The target was a UspA domain-containing protein from Actinomycetes.

Target sequence: MSVAVAVTDSPEGRTALDSAAAEARALDTGLLLINLTLHDLTDDEIPRDLEVTLINRSGRGDRDPVAAVIDELHDHAEVGRLVLGVRSRSRVGKVLLGSVAQRLILRSPVPVLTVRVNRSGA

Starting minibinder sequence: SKNNNYVVLAYEKITEPMTKEEAIAKVKELLAEQGLPAPADFDKTVDEAGFEPGGFVMFVVLWDEDYEAEAVIALNEDGTYSIPNFQVRRFLR

Predicted structure:
Amino acid sequence: MSVAVAVTDSPEGRTALDSAAAEARALDTGLLLINLTLHDLTDDEIPRDLEVTLINRSGRGDRDPVAAVIDELHDHAEVGRLVLGVRSRSRVGKVLLGSVAQRLILRSPVPVLTVRVNRSGA
Amino acid sequence: SKNNNYVVLAYEKITEPMTKEEAIAKVKELLAEQGLPAPADFDKTVDEAGFEPGGFVMFVVLWDEDYEAEAVIALNEDGTYSIPNFQVRRFLR
């Protein structure tokens, strides 16, 4: 079972990448890195100690990013979870999600493991 | 806190339809299975969330230095509820 991550252009996107890389190392498996940012990832952002499959959305500018992630998950049957960064406004209580996160949680064919940046902002 | 240094202790997706009260109780049950407390006022938090049919709300149900737990409760188009996502993580020190 391998790990996928959808990386958004945000602090929580970086957190998701770091968490997914840690998960892949712990499971001794590959990483499906789906880059949803408008920029190429730098060399120090790509885990060099893992078998990484990098998928860029930016070359597919007319594609819905959610549909693109779901298609990649279907194309990689060995992927057992999707890691996704979300932003939290409080430590406990309701969390407001952007439309991409909401749609991925609803539509993903595999479990979605959410991660957050702000643990002390209550 | 150790930012991204954690292990996942529980992961659940419950698609069978239930009432709002049953979804709240199920989240509390899932926490109890991990030996964790339910949040004070969770019933009120869910009641005030402002669900839309076909939508869902994500809740952080526990956040302390050792644990984080999250639940997503959905209101289905037919007026029933489900729990599309529940997870518990323990942070490593």

Nothing here was measured; every structure and outcome is a prediction.

The first candidate carried K2S, D64I and Q87R, and was strongly disfavored by the calculation relative to the starting design, which remained the template for further changes. Binder Gln87, in strand 5, had rested against target Leu113 and hydrogen-bonded to Thr114. In the binder's loops, the Asp64 backbone had bonded to target Arg119, while Lys2 had no lasting partner. The candidate could not be placed reliably on the target, so no single change could be blamed.

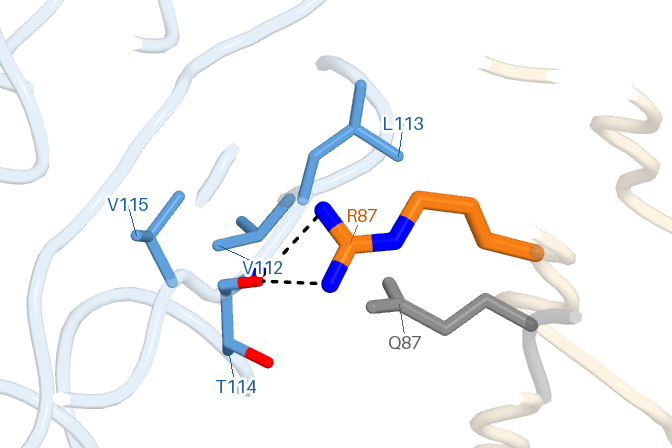
Q87R beside target Leu113 and Thr114, with the old side chain gray, the new one orange and target residues blue. The close-ups each come from a single predicted structure, whose polar contacts are dashed; the text goes by what most predictions agree on, which may be fewer bonds.

With F56H and E68K, predicted affinity decreased sharply. Binder Phe56, in strand 2, had covered target Gln102, Ile105 and Leu106, and Glu68, in strand 3, had formed a salt bridge with target Arg116. No dependable arrangement of the complex emerged. Charge reversal beside the arginine and a more polar ring on a largely hydrophobic patch were both plausible causes.

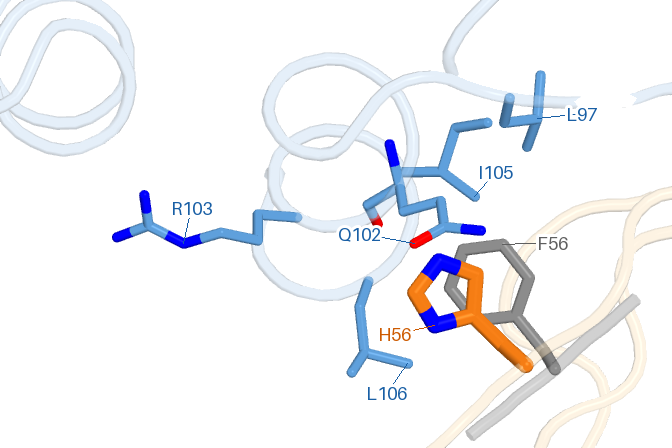
F56H near target Gln102, Ile105 and Leu106.

The combination K2D, N85I and F91D came out behind in the prediction. In binder strand 5, Ile85 replaced the asparagine's hydrogen bond to the target Val112 backbone with nonpolar contact to Ile105 and Val112. Binder Asp91 scarcely reached target Arg119, against which Phe91 had lain, and position 2 stayed unengaged. Either lost interaction could have mattered.

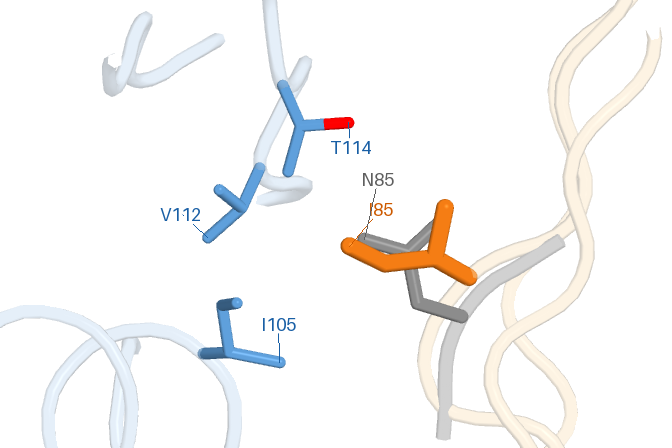
N85I with target Ile105, Val112 and Thr114.

V60E, made alone, underperformed in silico. Binder Val60, in strand 2, had nestled among target Arg91, Val92, Val95 and Arg116 while pairing its backbone with that of Gly93. Glutamate formed a salt bridge with Arg116 but gave up the other partners, suggesting that an ion pair could not repay the lost packing and backbone hydrogen bond.

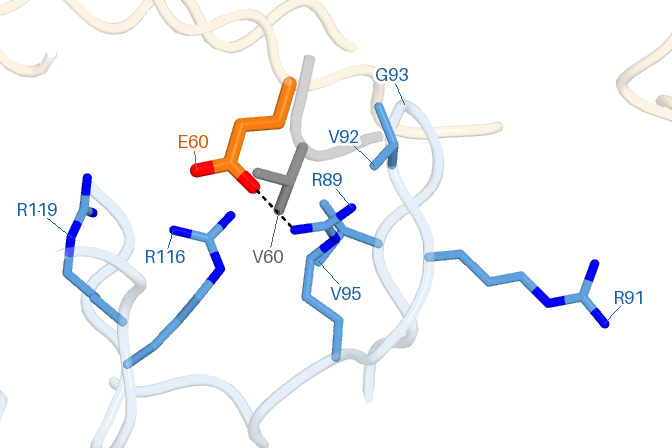
V60E among target Arg91, Val92, Gly93, Val95 and Arg116.

Pairing M58V with V60Q gave a predicted loss. Both strand 2 residues kept their backbone hydrogen bonds to the target. However, the shorter Val58 no longer reached target Thr114, and Gln60, though hydrogen-bonded to target Arg116, lost touch with Val92 and Val95. Backbone pairing apparently needed support from well-fitted nonpolar side chains.

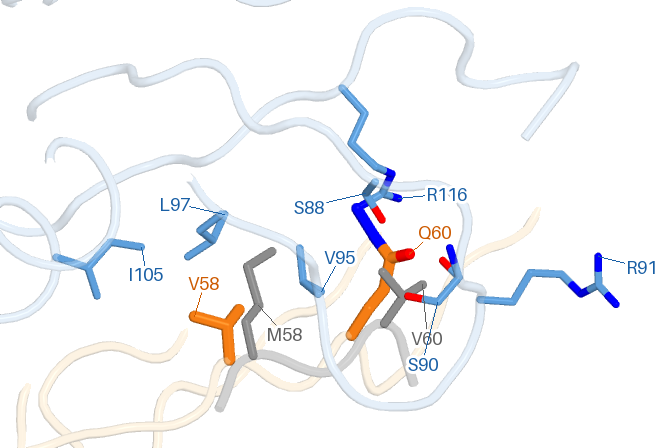
V60Q and M58V near target Arg91, Val95, Leu97 and Arg116.

A candidate bearing V8K, D64L and R89K was disfavored by the calculation. Binder Val8, in strand 1, had leaned on target Leu113, whereas lysine lost that contact and brought a positive charge close to target Arg81. Binder Leu64 and Lys89 preserved the hydrogen bonds to target Arg119 and the Thr114 backbone, respectively. Position 8 was thus a likely contributor, although it was not tested alone.

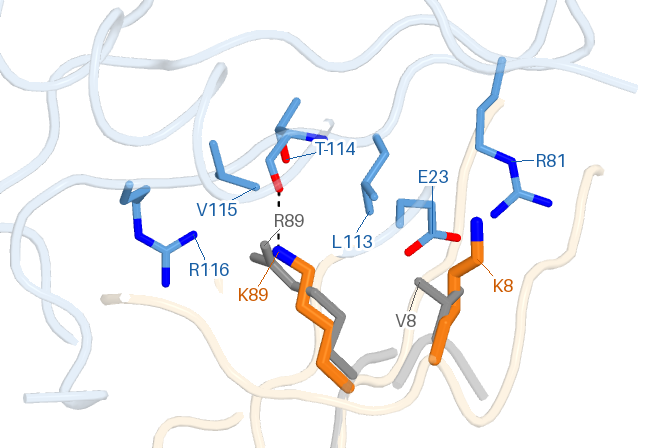
R89K and V8K with target Arg81, Leu113, Thr114 and Arg116.

After the single change W63M, predicted affinity decreased. The broad ring of binder Trp63, in strand 2, had spread across target Arg91, Arg116, Asn118 and Arg119. Methionine reached only Arg91, so it probably surrendered surface contact without supplying any attraction in return.

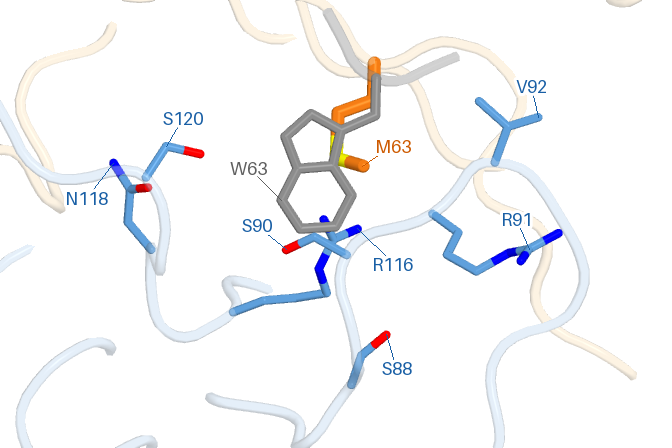
W63M beside target Arg91, Arg116 and Asn118.

Together, F56E, E65D and F91A produced a large predicted loss. The model offered no trustworthy placement of this binder. The changes removed the rings that had met target Ile105 and Leu106 at one site and Arg119 at another, while binder loop residue Glu65 had only grazed Arg119. A carboxylate facing the hydrophobic patch would presumably be costly to strip of water.

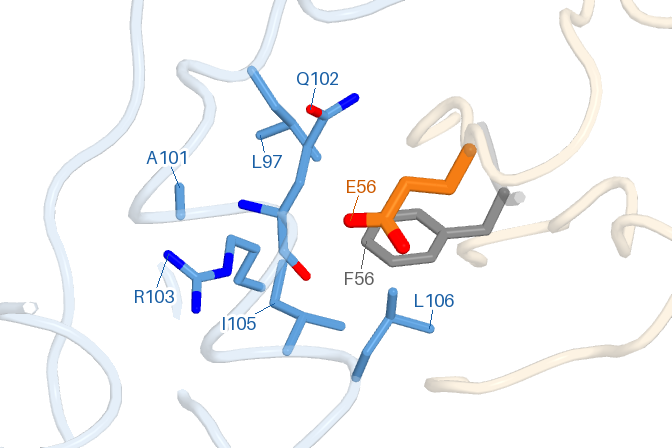
F56E near target Leu97, Gln102, Ile105 and Leu106.

E70Q with V72I finished about level with the template in the prediction and was not retained. In binder strand 3, Gln70 kept the hydrogen bond to target Thr114 but lost the salt bridge to Arg116, and Ile72 touched target Ile105 as valine had. That particular salt bridge seemed dispensable, unless the larger isoleucine masked its loss.

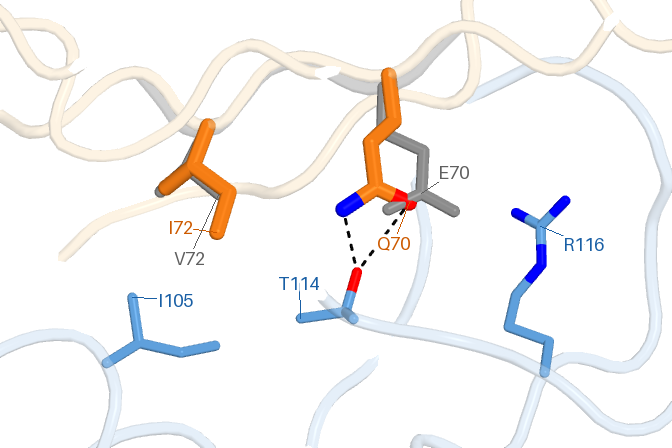
E70Q and V72I with target Ile105, Thr114 and Arg116.

The combination K2R, T45M and W63D came out ahead in the prediction and became the template. Binder Asp63 exchanged the tryptophan's broad contact for a salt bridge with target Arg116, an attraction methionine could not offer. Met45, in binder helix 2, settled against target Gly93, which threonine had hardly reached. Binder Arg2 lay near the like-charged Arg116, but its neighbor Asn3 gained contact with target Thr15 and hydrogen bonds to Ser19 and the Arg116 backbone. The benefit could not be assigned to any one change.

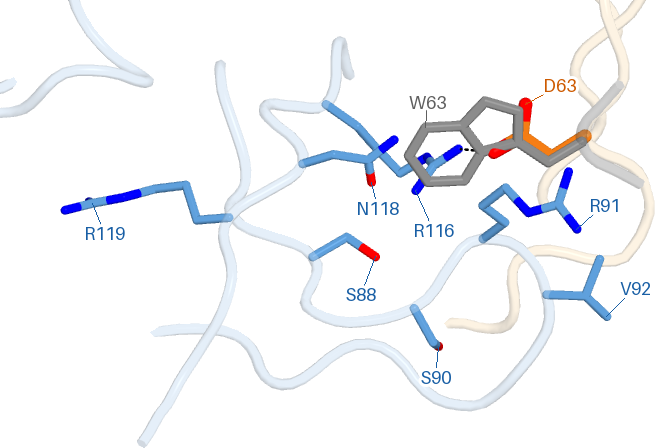
W63D among target Arg91, Arg116, Asn118 and Arg119.

N85Q, made alone, outperformed this template in silico and was carried forward. The binder's strand 5 amide, previously hydrogen-bonded to the target Val112 backbone, now bonded to Thr114. Glutamine's extra methylene probably gave better reach while preserving the polar group that isoleucine had lacked.

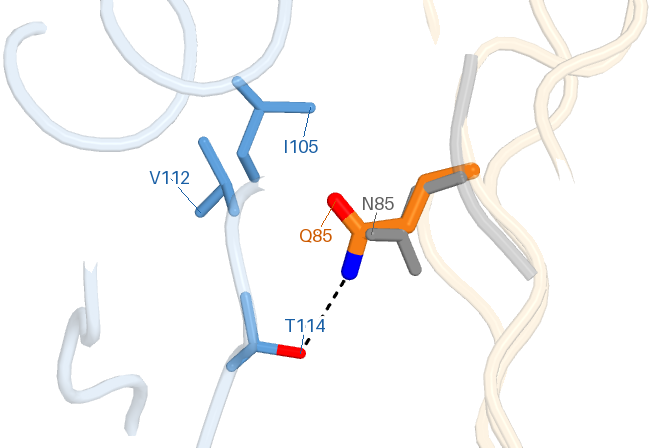
N85Q with target Ile105, Val112 and Thr114.

D63W and E68Q together fell far behind in the prediction. In the current template, binder Asp63 had formed salt bridges with target Arg91 and Arg116, and binder Glu68 had also paired with Arg116. Tryptophan lay against these arginines without balancing their charge, and Gln68 only brushed Arg116. Binder Asn3 also lost target Thr15 and Ser19. Removing both acids likely left this basic patch poorly complemented.

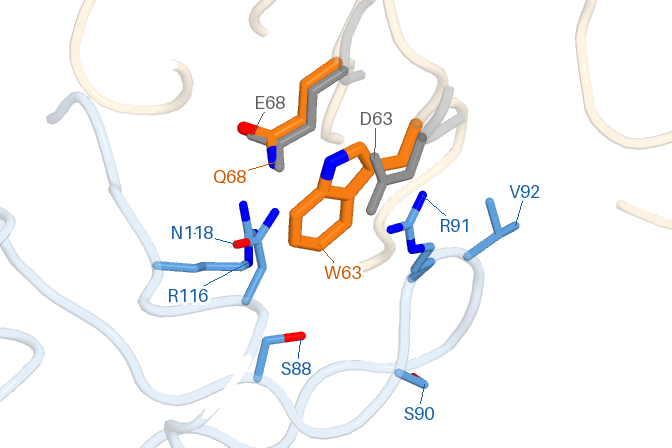
D63W and E68Q near target Arg91, Val92 and Arg116.

A candidate bearing D63N and R89P was heavily disfavored by the calculation. Binder Asn63 traded the salt bridges for a hydrogen bond to the target Ser90 backbone. Pro89 lost the arginine's contacts with target Leu113 and Val115, and the binder shifted on the target. Besides the missing charge at position 63, proline, which lacks a backbone NH, may have disturbed strand 5.

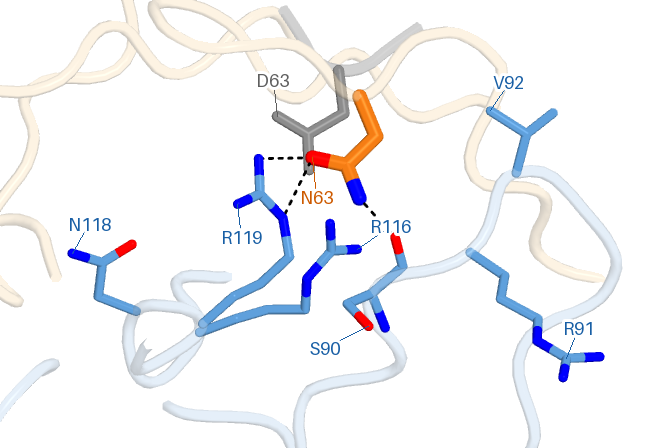
D63N beside target Ser90, Arg91 and Arg116.

With Y11V, V60D and Q87E, predicted affinity decreased greatly. Binder Asp60, like glutamate earlier, paired with target Arg116 at the expense of nonpolar contacts and the backbone bond to Gly93. In binder strand 1, Val11 still touched target Pro111 but lost the tyrosine's hold on Val112, while binder Glu87 kept its hydrogen bonds to target Thr114. The binder sat differently overall, perhaps partly because strand 2 had lost an anchor.

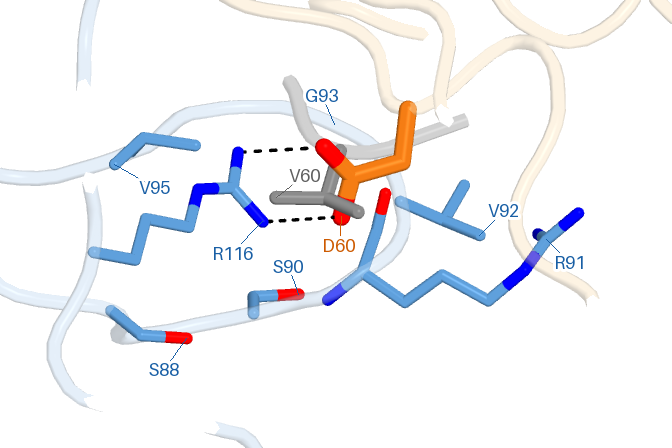
V60D among target Arg91, Val92, Gly93 and Arg116.

Pairing Y11L with F56A gave a predicted gain, and both changes entered the template. Binder Leu11 gave up the hydrogen bond to the target Val112 backbone but fitted against Arg81, Pro111 and Leu113. Binder Ala56 kept contact with target Gln102 and Leu106, and its backbone now bonded to Gln102. Target Ile105, no longer touched by position 56, was engaged by binder Lys13 and Pro84. The ring was therefore not essential here, and the earlier losses with histidine and glutamate may have reflected their polarity or the accompanying changes.

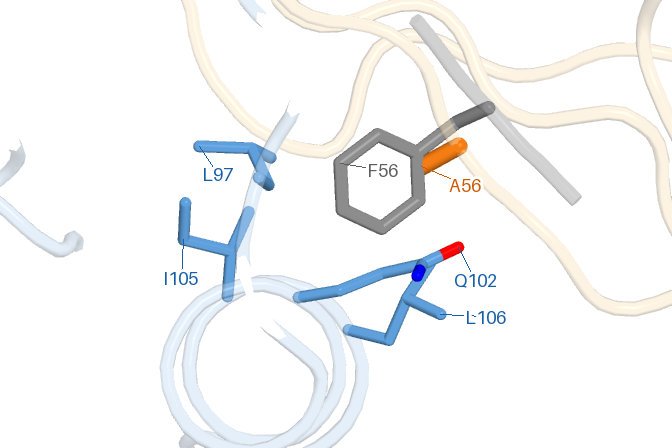
F56A near target Leu97, Gln102, Ile105 and Leu106.

V8E with V60F underperformed in silico. Binder Glu8 left target Leu113 for a salt bridge with Arg81, which also placed it near the target's negative Glu23. Binder Phe60 kept the backbone bond to target Gly93 and extended its contacts to Val86, Ser88 and Val95. Charge repulsion, lost packing at Leu113 or crowding by the ring may have outweighed these additions.

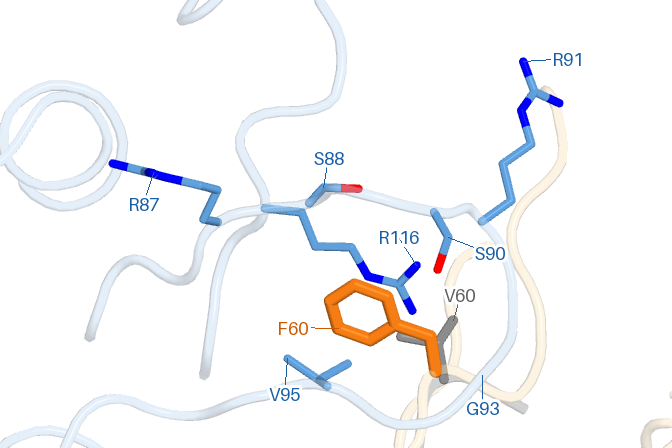
V60F among target Ser88, Arg91, Gly93, Val95 and Arg116.

L62Y and E68D left predicted affinity essentially unchanged, and the template stood. Binder position 62, in strand 2, only skimmed target Val92 with either side chain. Binder Asp68 maintained the salt bridge to target Arg116, suggesting that charge mattered more there than length.

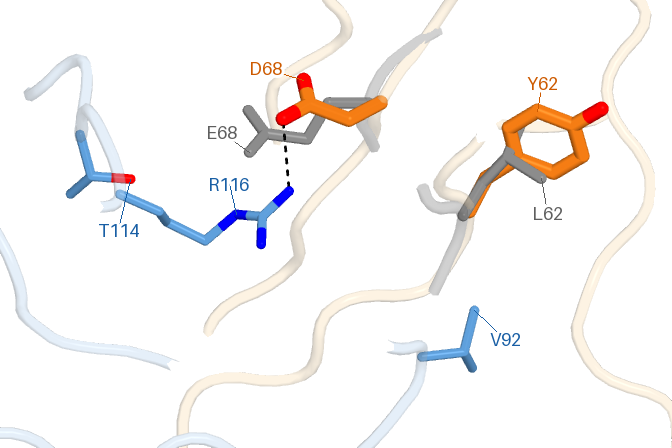
E68D and L62Y with target Val92, Thr114 and Arg116.

A49E with E70Q was neither favored nor disfavored by the calculation, and neither change was kept. In binder helix 2, Glu49 made a salt bridge with target Lys94, where alanine had offered a backbone hydrogen bond. Binder Gln70 again held target Thr114 while losing Arg116, and binder Gln85 lost its bond to Thr114. These effects may have been small or may have canceled.

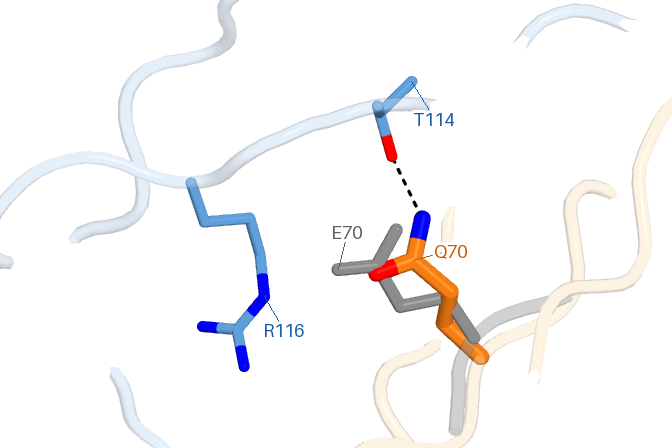
E70Q beside target Thr114 and Arg116.

The best design overall carried K2R, Y11L, T45M, F56A, W63D and N85Q. It came out far ahead of the starting design in the prediction, with a confidently modeled interface.

Final minibinder sequence: SRNNNYVVLALEKITEPMTKEEAIAKVKELLAEQGLPAPADFDKMVDEAGFEPGGAVMFVVLDDEDYEAEAVIALNEDGTYSIPQFQVRRFLR

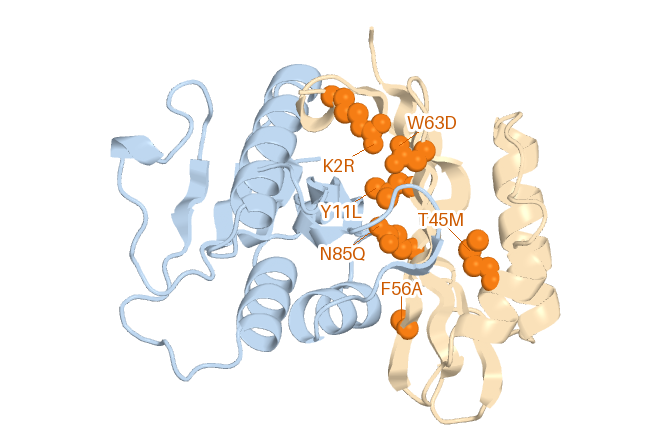
The final complex, with the target pale blue, the binder pale orange and side chains that differ from the start as orange spheres.

For this target, the predictions favored a binder whose strand 2 paired its backbone with target Val95 and Gly93 through nonpolar Met58 and Val60. They favored aliphatic residues at binder positions 8 and 11 against target Leu113, and acids at binder positions 63 and 68 facing target Arg91 and Arg116. Glutamines at binder positions 85 and 87 supplied hydrogen bonds to target Thr114, a role that either an acid or an amide could fill at position 70. Alanine at binder position 56, against the target helix, and methionine at 45, against target Gly93, were favored only as parts of combined changes.

The predictions argued most directly against glutamate at binder position 60 and methionine at 63. On the less certain evidence of combined changes, they also favored avoiding other polar or bulky replacements at 60, charge at 8, polar residues at 56, isoleucine at 85, proline at 89, positive charge at 68 or 87, and removal of the acids at 63 and 68.